Mutating a nanobody against Paracoccus enoyl-CoA hydratase

The target, enoyl-CoA hydratase from Paracoccus (possibly one domain of it): MNRTRAGLMIAVLILAACRFPTDPDHTAQSVEGGTLKVGALTPLETTDRTAVERIAAAFDADLRIIENDPHRLFAMLEEGSVQIVAGNIPEDTPFKSSVALTDPIGDLRLSGETKQRVLAVKQGENAFLIRVNRALARSAHE

The starting nanobody, numbered sequentially along its chain: QVQLQESGGGLVQAGGSLRLSCAASGSIRSTDVMGWYRQAPGKQREFVAISWVERTFYAGSVKGRFTISRDNAKNTVYLQMNSLEPEDTAVYYCNVLTTSGNYWGQGTQVTVSA

This is the structural model for those sequences.
């Protein structure tokens, strides 16, 4: 009894010392079982569409795609009106200082160069980003 | 850093055309954003056109009349403005967004008379 309680208290203290990510907008919770709104910079090519479809499935969410220009979409991302911006985004985008980028989802050919293709999420939504990357990683390995 | 030099503004009659140019110092990559914005008196600055990742984006009010293009070898972005209307009267600003910063030109006046 006492050894079991001491072991449980140590395990509880270890778990309590772990910092759970806290997203300011709680994006993961709001998307779970609801709607994943994706801002599309262009009609989504297969690689981008497949990626956002897998993310929506991982959250058990309906996918809604909203097409607009970059200014509107990145403003909507910052406001939380969309949770992901997609559509031929290179990993070395200048927007990386104002958004968080996912792990690469495939290749992107620009002017004969090959870049890594990514998605954008709101900065600070780290728990959401972790789950997004996990959904993307399963497609990359399977 | 990036320094921007606009040219090509002026006075033109409605239905006329102008071509704006903006030369940037340093090397500009295709993944960098080059564009044009405008500000009319008493209004907020508004998006006109962007060139990014070999694609072009236009505000609805100028689509079909304005054409953005860029020459990466010259680090220059252009705005061809056709079928100009008095409502196009504004100061036009060049903008370049790179991984090192967000840069603006001094602006060039475009005035379209009825």
């Amino acid at each position: 009894m006492n050894r079991t309680r001491a072991g449980l208290m140590i395990a509880v203290l270890i778990l309590a010392a772990c910092r759970f990510p806290t997203d300011p907008d709680h994006t993961a919770q709001s998307v779970e079982g609801g709607t994943l709104k994706v801002g599309a910079l262009t009609p989504l090519e297969t690689t981008d569409r497949t990626a956002v479809e897998r993310i929506a499935a991982a959250f058990d969410a309906d996918l809604r795609i909203i097409e607009n220009d970059p200014h509107r979409l990145f403003a909507m991302l910052e406001e939380g009106s969309v949770q992901i911006v997609a559509g031929n985004i290179p990993e070395d985008t200048p927007f990386k200082s104002s958004v968080a980028l996912t792990d690469p989802i495939g290749d992107l050919r620009l002017s004969g160069e090959t870049k890594q293709r990514v998605l954008a999420v709101k900065q600070g939504e780290n728990a959401f980003l972790i789950r997004v990357n996990r959904a993307l990683a399963r497609s990359a390995h399977e | 850093q990036v320094q921007l030099q606009e040219s090509g503004g002026g006075l033109v009659q409605a239905g006329g055309s102008l071509r704006l140019s903006c030369a940037a110092s340093g090397s500009i990559r295709s993944t960098d954003v080059m564009g044009w914005y405008r500000q009319a008196p008493g209004k907020q600055r508004e998006f006109v056109a962007i060139s990014w990742v070999e694609r072009t984006f236009y505000a609805g009010s100028v689509k079909g009349r304005f054409t953005i293009s860029r020459d990466n070898a010259k680090n220059t972005v252009y705005l061809q403005m056709n079928s100009l209307e008095p409502e196009d009267t504004a100061v036009y600003y060049c903008n370049v967004l790179t991984t090192s910063g967000n840069y603006w030109g001094q602006g060039t006046q475009v005035t379209v008379s009825a």

All structures and effects here are computed rather than measured, with each predicted complex judged at its binding interface.

Round 1. Problem: What does W52L, in the binder's CDR2, do to the starting design? Solution: It is predicted to destabilize the complex severely. W52 packs against the target's L41, P70 and F95, whereas the leucine variant cannot be placed reliably. Leucine is hydrophobic too, but probably too small to span that surface.

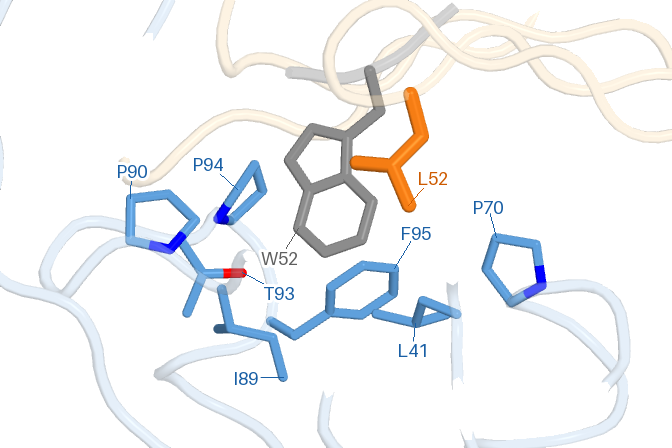
W52L near target L41, P70 and F95, with the old side chain gray, the new one orange and target residues blue. Only one of the repeated predictions is pictured each time, with dashes for its possible hydrogen bonds; the text follows the consensus of the predictions, so the two can differ.

Round 2. Problem: How does T31N, in CDR1, fare? Solution: It ranks worse than the incumbent, still the starting design. T31 rests against the target's loop residues P90 and D92. Asparagine hydrogen-bonds to D92 but gives up that packing, apparently a poor exchange.

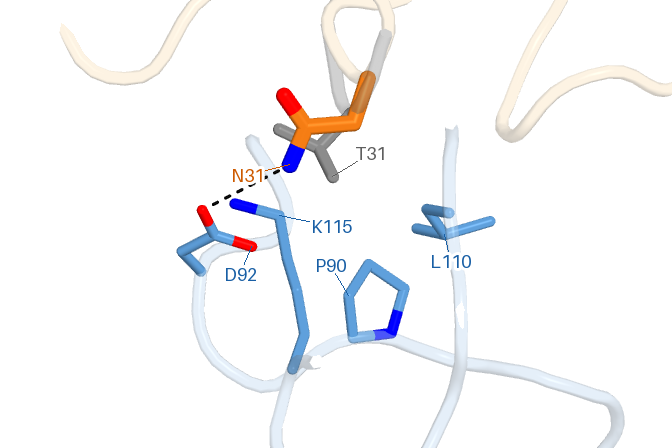
T31N beside target P90 and D92.

Round 3. Problem: What follows from R55Y, in CDR2? Solution: The predicted effect is negative. Arginine packs against and hydrogen-bonds to the target's T42, while tyrosine does both with N88 instead. Although binder W52 gains target I89, this site may prefer a flexible, charged side chain.

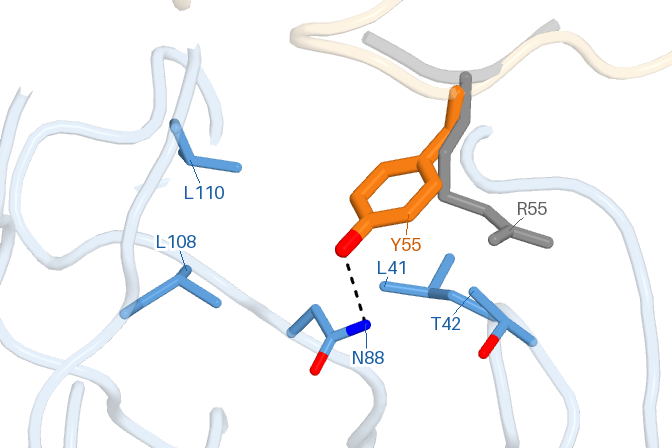
R55Y with target T42 and N88.

Round 4. Problem: What happens with R29N+V53H, spanning CDR1 and CDR2? Solution: The pair ranks far worse, and its pose is uncertain. In the incumbent, R29 forms a salt bridge and a backbone hydrogen bond with the target's D92, and V53 touches target P90 and L110. Removing the charge or putting a polar ring against hydrophobic residues could each be responsible.

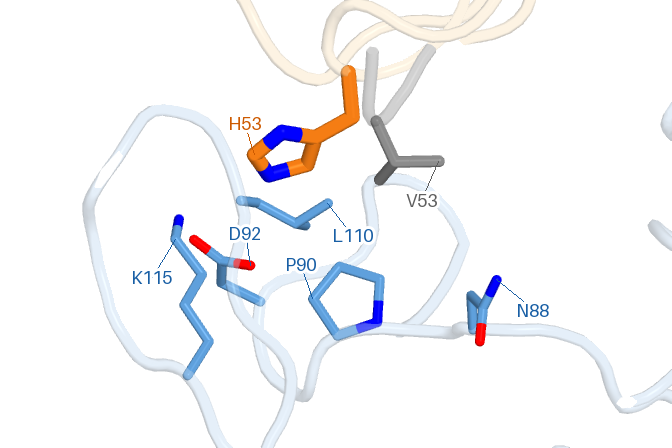
V53H among target P90, D92 and L110.

Round 5. Problem: And R29A+T98R, in CDR1 and CDR3? Solution: Together they are predicted to destabilize the complex. Alanine loses the hold on the target's D92, and position 98 only grazes target P94 with either residue. Binder T31, W52 and R55 also shed contacts. The missing salt bridge is a plausible cause, though neither mutation is tested alone.

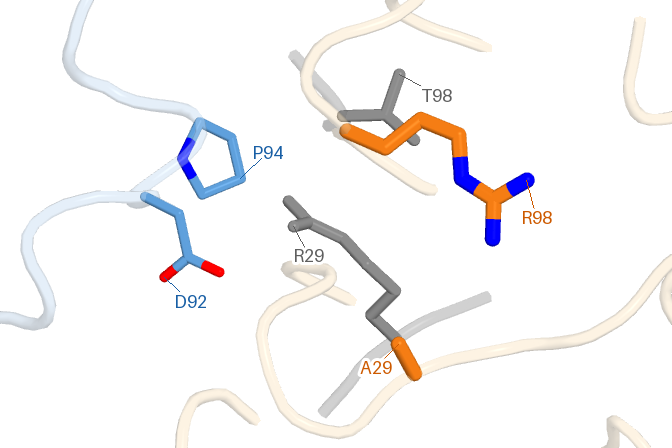
R29A+T98R near target D92 and P94.

Round 6. Problem: How does W52F, in CDR2, compare? Solution: It ranks worse. Phenylalanine keeps the target's F95 but misses L41 and P70, and binder Y37 loses its hydrogen bond to target H71. With leucine having fared worse still, both aromatic character and size seem to matter.

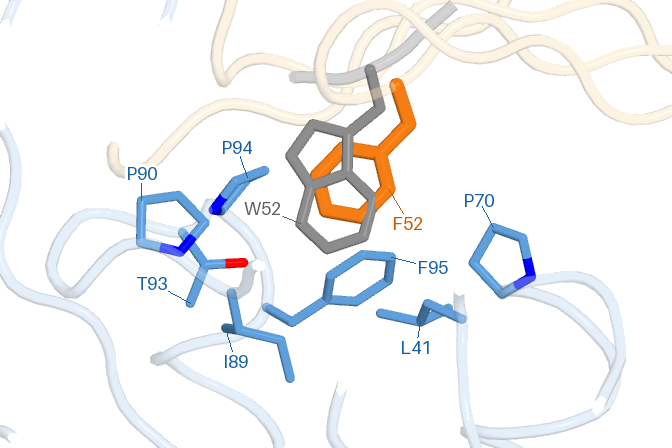
W52F with target L41, P70 and F95.

Round 7. Problem: What does D32L do in CDR1? Solution: Its predicted effect is negative, and the variant has no dependable pose. D32 only brushes the target's P94, so contacts do not explain the result. The aspartate might help shape the binder's own loop.

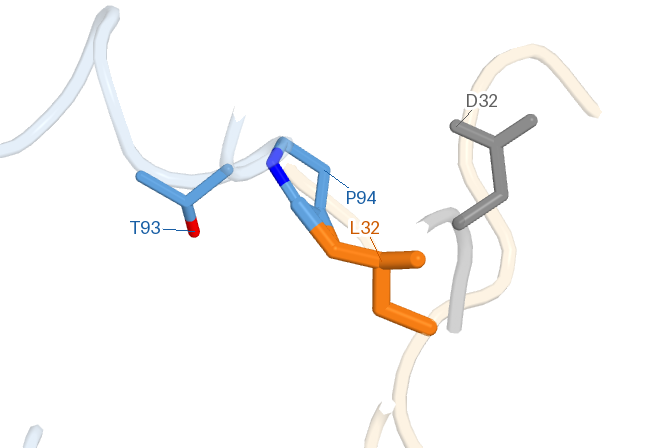
D32L near target T93 and P94.

Round 8. Problem: What about T31I, also in CDR1? Solution: It ranks far worse. Threonine's fit against the target's P90 and D92 gives way to an uncertain pose. Isoleucine is branched like threonine but larger and lacks the hydroxyl. Taken with T31N, this suggests a tight site suited to a small, partly polar residue.

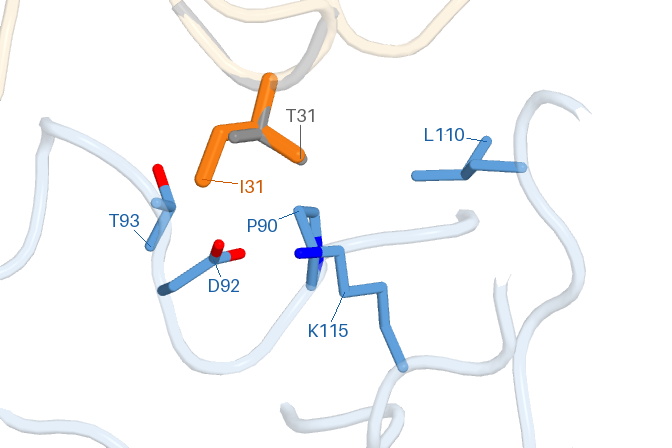
T31I, with the variant laid onto the earlier design's pose, beside target P90 and D92.

Round 9. Problem: What comes of L97R, in CDR3? Solution: It is predicted to stabilize the complex greatly and becomes the incumbent. Both residues pack on the target's P94 and F95, and binder Y37 loses its packing on target H71, so the contacts leave the gain unexplained. Arginine's long stem may cover the rings while its charged tip stays solvated.

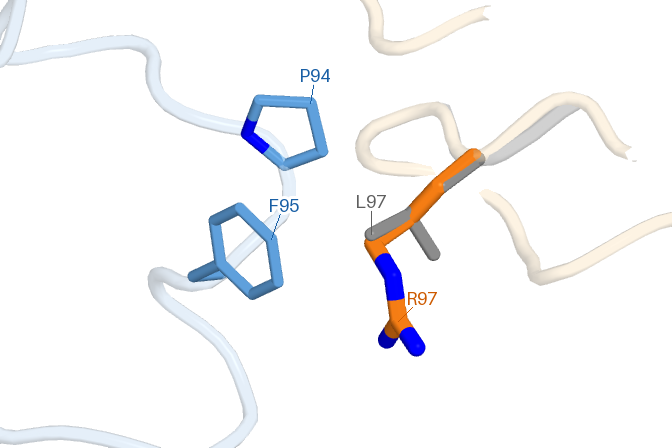
L97R against target P94 and F95.

Round 10. Problem: How does T31S+R97A, in CDR1 and CDR3, compare with the new incumbent? Solution: The predicted effect is strongly negative. Serine retains threonine's contact with the target's P90 and hydrogen bond to D92, trading packing on D92 for K115. Alanine hardly reaches target P94 and leaves F95. That loss is the likelier cause, but the pairing prevents a firm assignment.

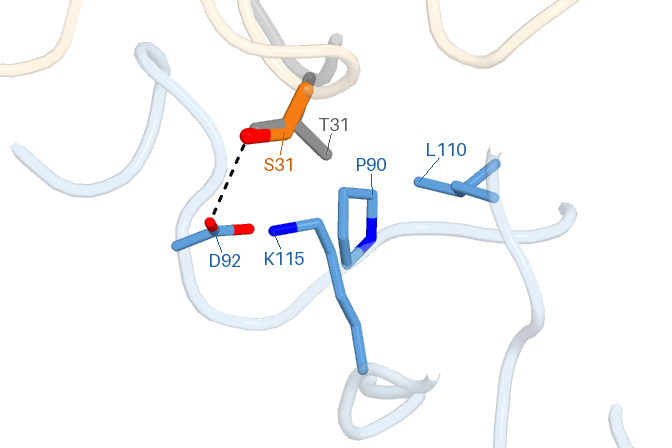
T31S with target P90, D92 and K115.

Round 11. Problem: What is the effect of R29K, in CDR1? Solution: It ranks worse. Arginine engages the target's D92 through packing, a salt bridge and a backbone hydrogen bond, while lysine scarcely touches it. Positive charge alone seems insufficient, perhaps because arginine's broad guanidinium group can reach side chain and backbone together.

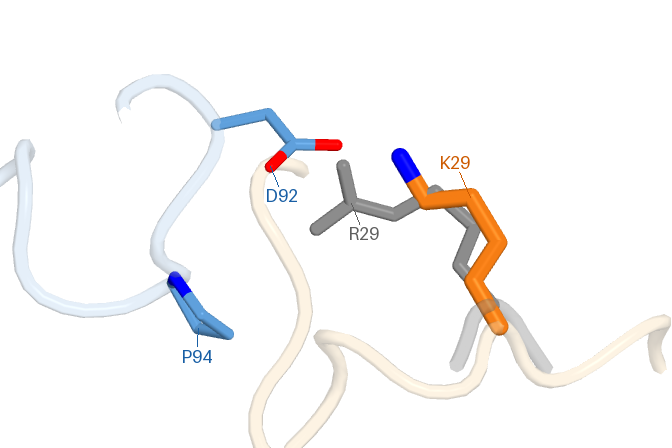
R29K near target D92 and P94.

Round 12. Problem: What does F57V+T99Q, in CDR2 and CDR3, bring? Solution: The pair ranks better and joins L97R in the incumbent. Position 57 moves from the target's D69 and P70 to T42, and the longer Q99 hydrogen-bonds to the backbone of target D92, which threonine only grazed. Binder W52 exchanges target P70 and F74 for P90, and binder V53 gains target L108. The credit cannot be divided here.

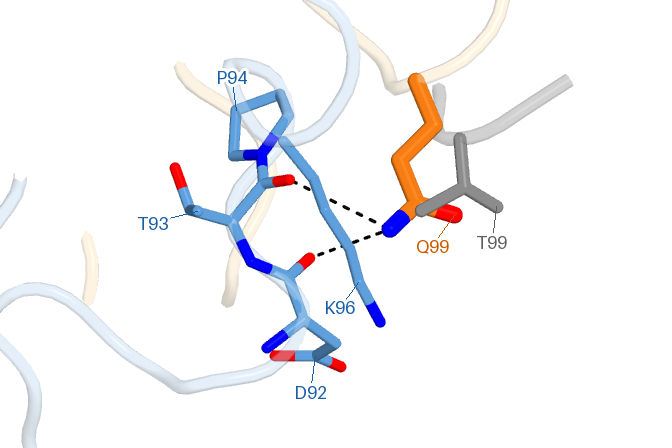
T99Q beside target D92, T93 and P94.

Round 13. Problem: How does R55T, in CDR2, turn out? Solution: It is predicted to destabilize the complex substantially. In this incumbent, R55 forms a salt bridge with the target's E45, despite lying near the like-charged R117. Threonine merely packs on target T42. As with tyrosine, arginine's reach and charge appear hard to replace.

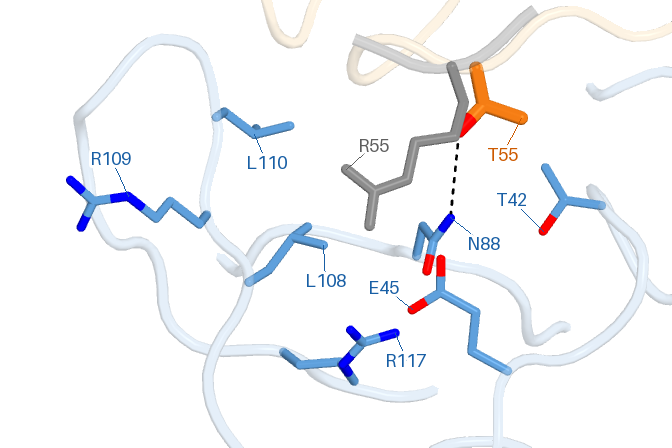
R55T with target T42, E45 and R117.

Round 14. Problem: What does V33Y change in CDR1? Solution: The predicted effect is positive, and the mutation is carried forward. Valine touches only the target's F95, while tyrosine covers P70, P94 and F95; prolines pack well against aromatic rings. Binder W52 shifts from target I89 and P90 to T42 and N88, and binder Q99 loses its backbone hydrogen bond. The broader packing presumably outweighs the losses.

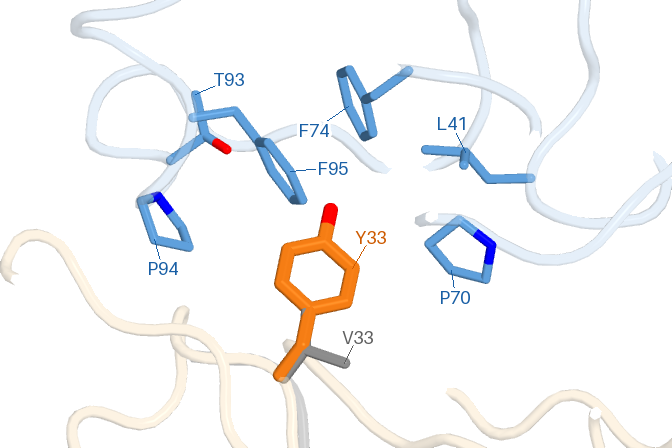
V33Y among target P70, P94 and F95.

Round 15. Problem: What happens with V57F, restoring the original CDR2 residue? Solution: It ranks far worse. Position 57 leaves the target's T42 for D69 and P70, and the pose shifts. Despite some new contacts, binder Y33 loses target P94 and binder S30 loses its hydrogen bond to target E113. F57 and Y33 may compete for room around P70, a conflict the earlier V33 would have avoided.

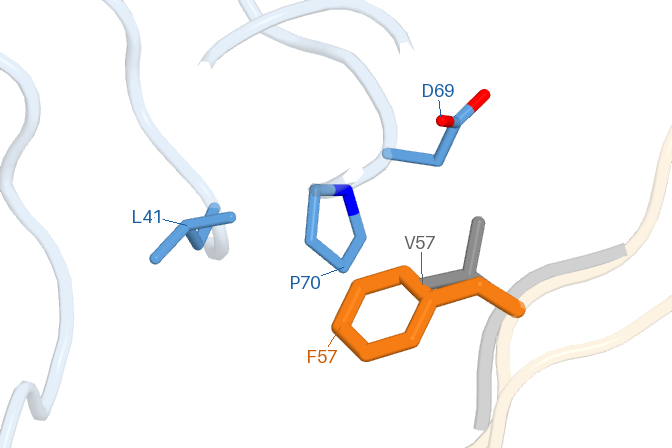
V57F, with the old binder laid onto the new pose, near target L41, D69 and P70.

The best design is the one from round 14, carrying V33Y+F57V+L97R+T99Q. It ranks far better than the start, and its interface is predicted with confidence.

Its sequence: QVQLQESGGGLVQAGGSLRLSCAASGSIRSTDYMGWYRQAPGKQREFVAISWVERTVYAGSVKGRFTISRDNAKNTVYLQMNSLEPEDTAVYYCNVRTQSGNYWGQGTQVTVSA

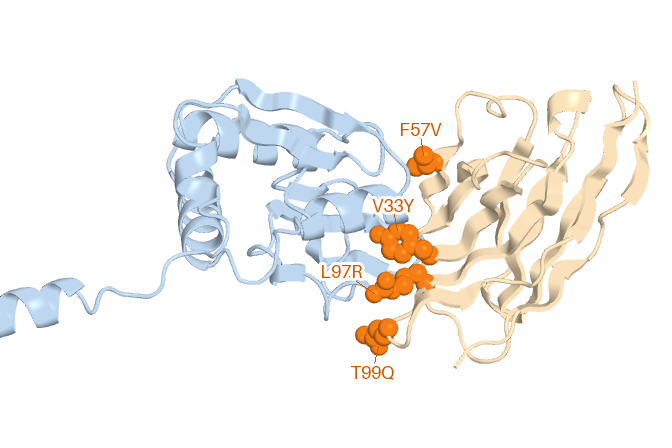
The whole final complex, with the target pale blue, the binder pale orange and side chains that differ from the start as orange spheres.

The predictions favor broad coverage of the target's P70, P94 and F95, provided by tyrosine at binder position 33 and, on the last two, a long arginine at 97. Binder position 52 does best with tryptophan, which ends up against target L41, T42 and N88. Arginines at binder positions 29 and 55 pair with the target's D92 and E45, and a compact threonine at 31 suits target P90 and D92. Binder V53 and E54 meet the region around target L110 and S111, and binder Y37 and N95 meet target H71, though none is tested alone. Q99's own contribution also remains unknown.

The predictions argue against shrinking binder W52, enlarging T31, putting leucine at 32, replacing R29 or R55, and combining phenylalanine at 57 with Y33, where the smaller valine is preferred.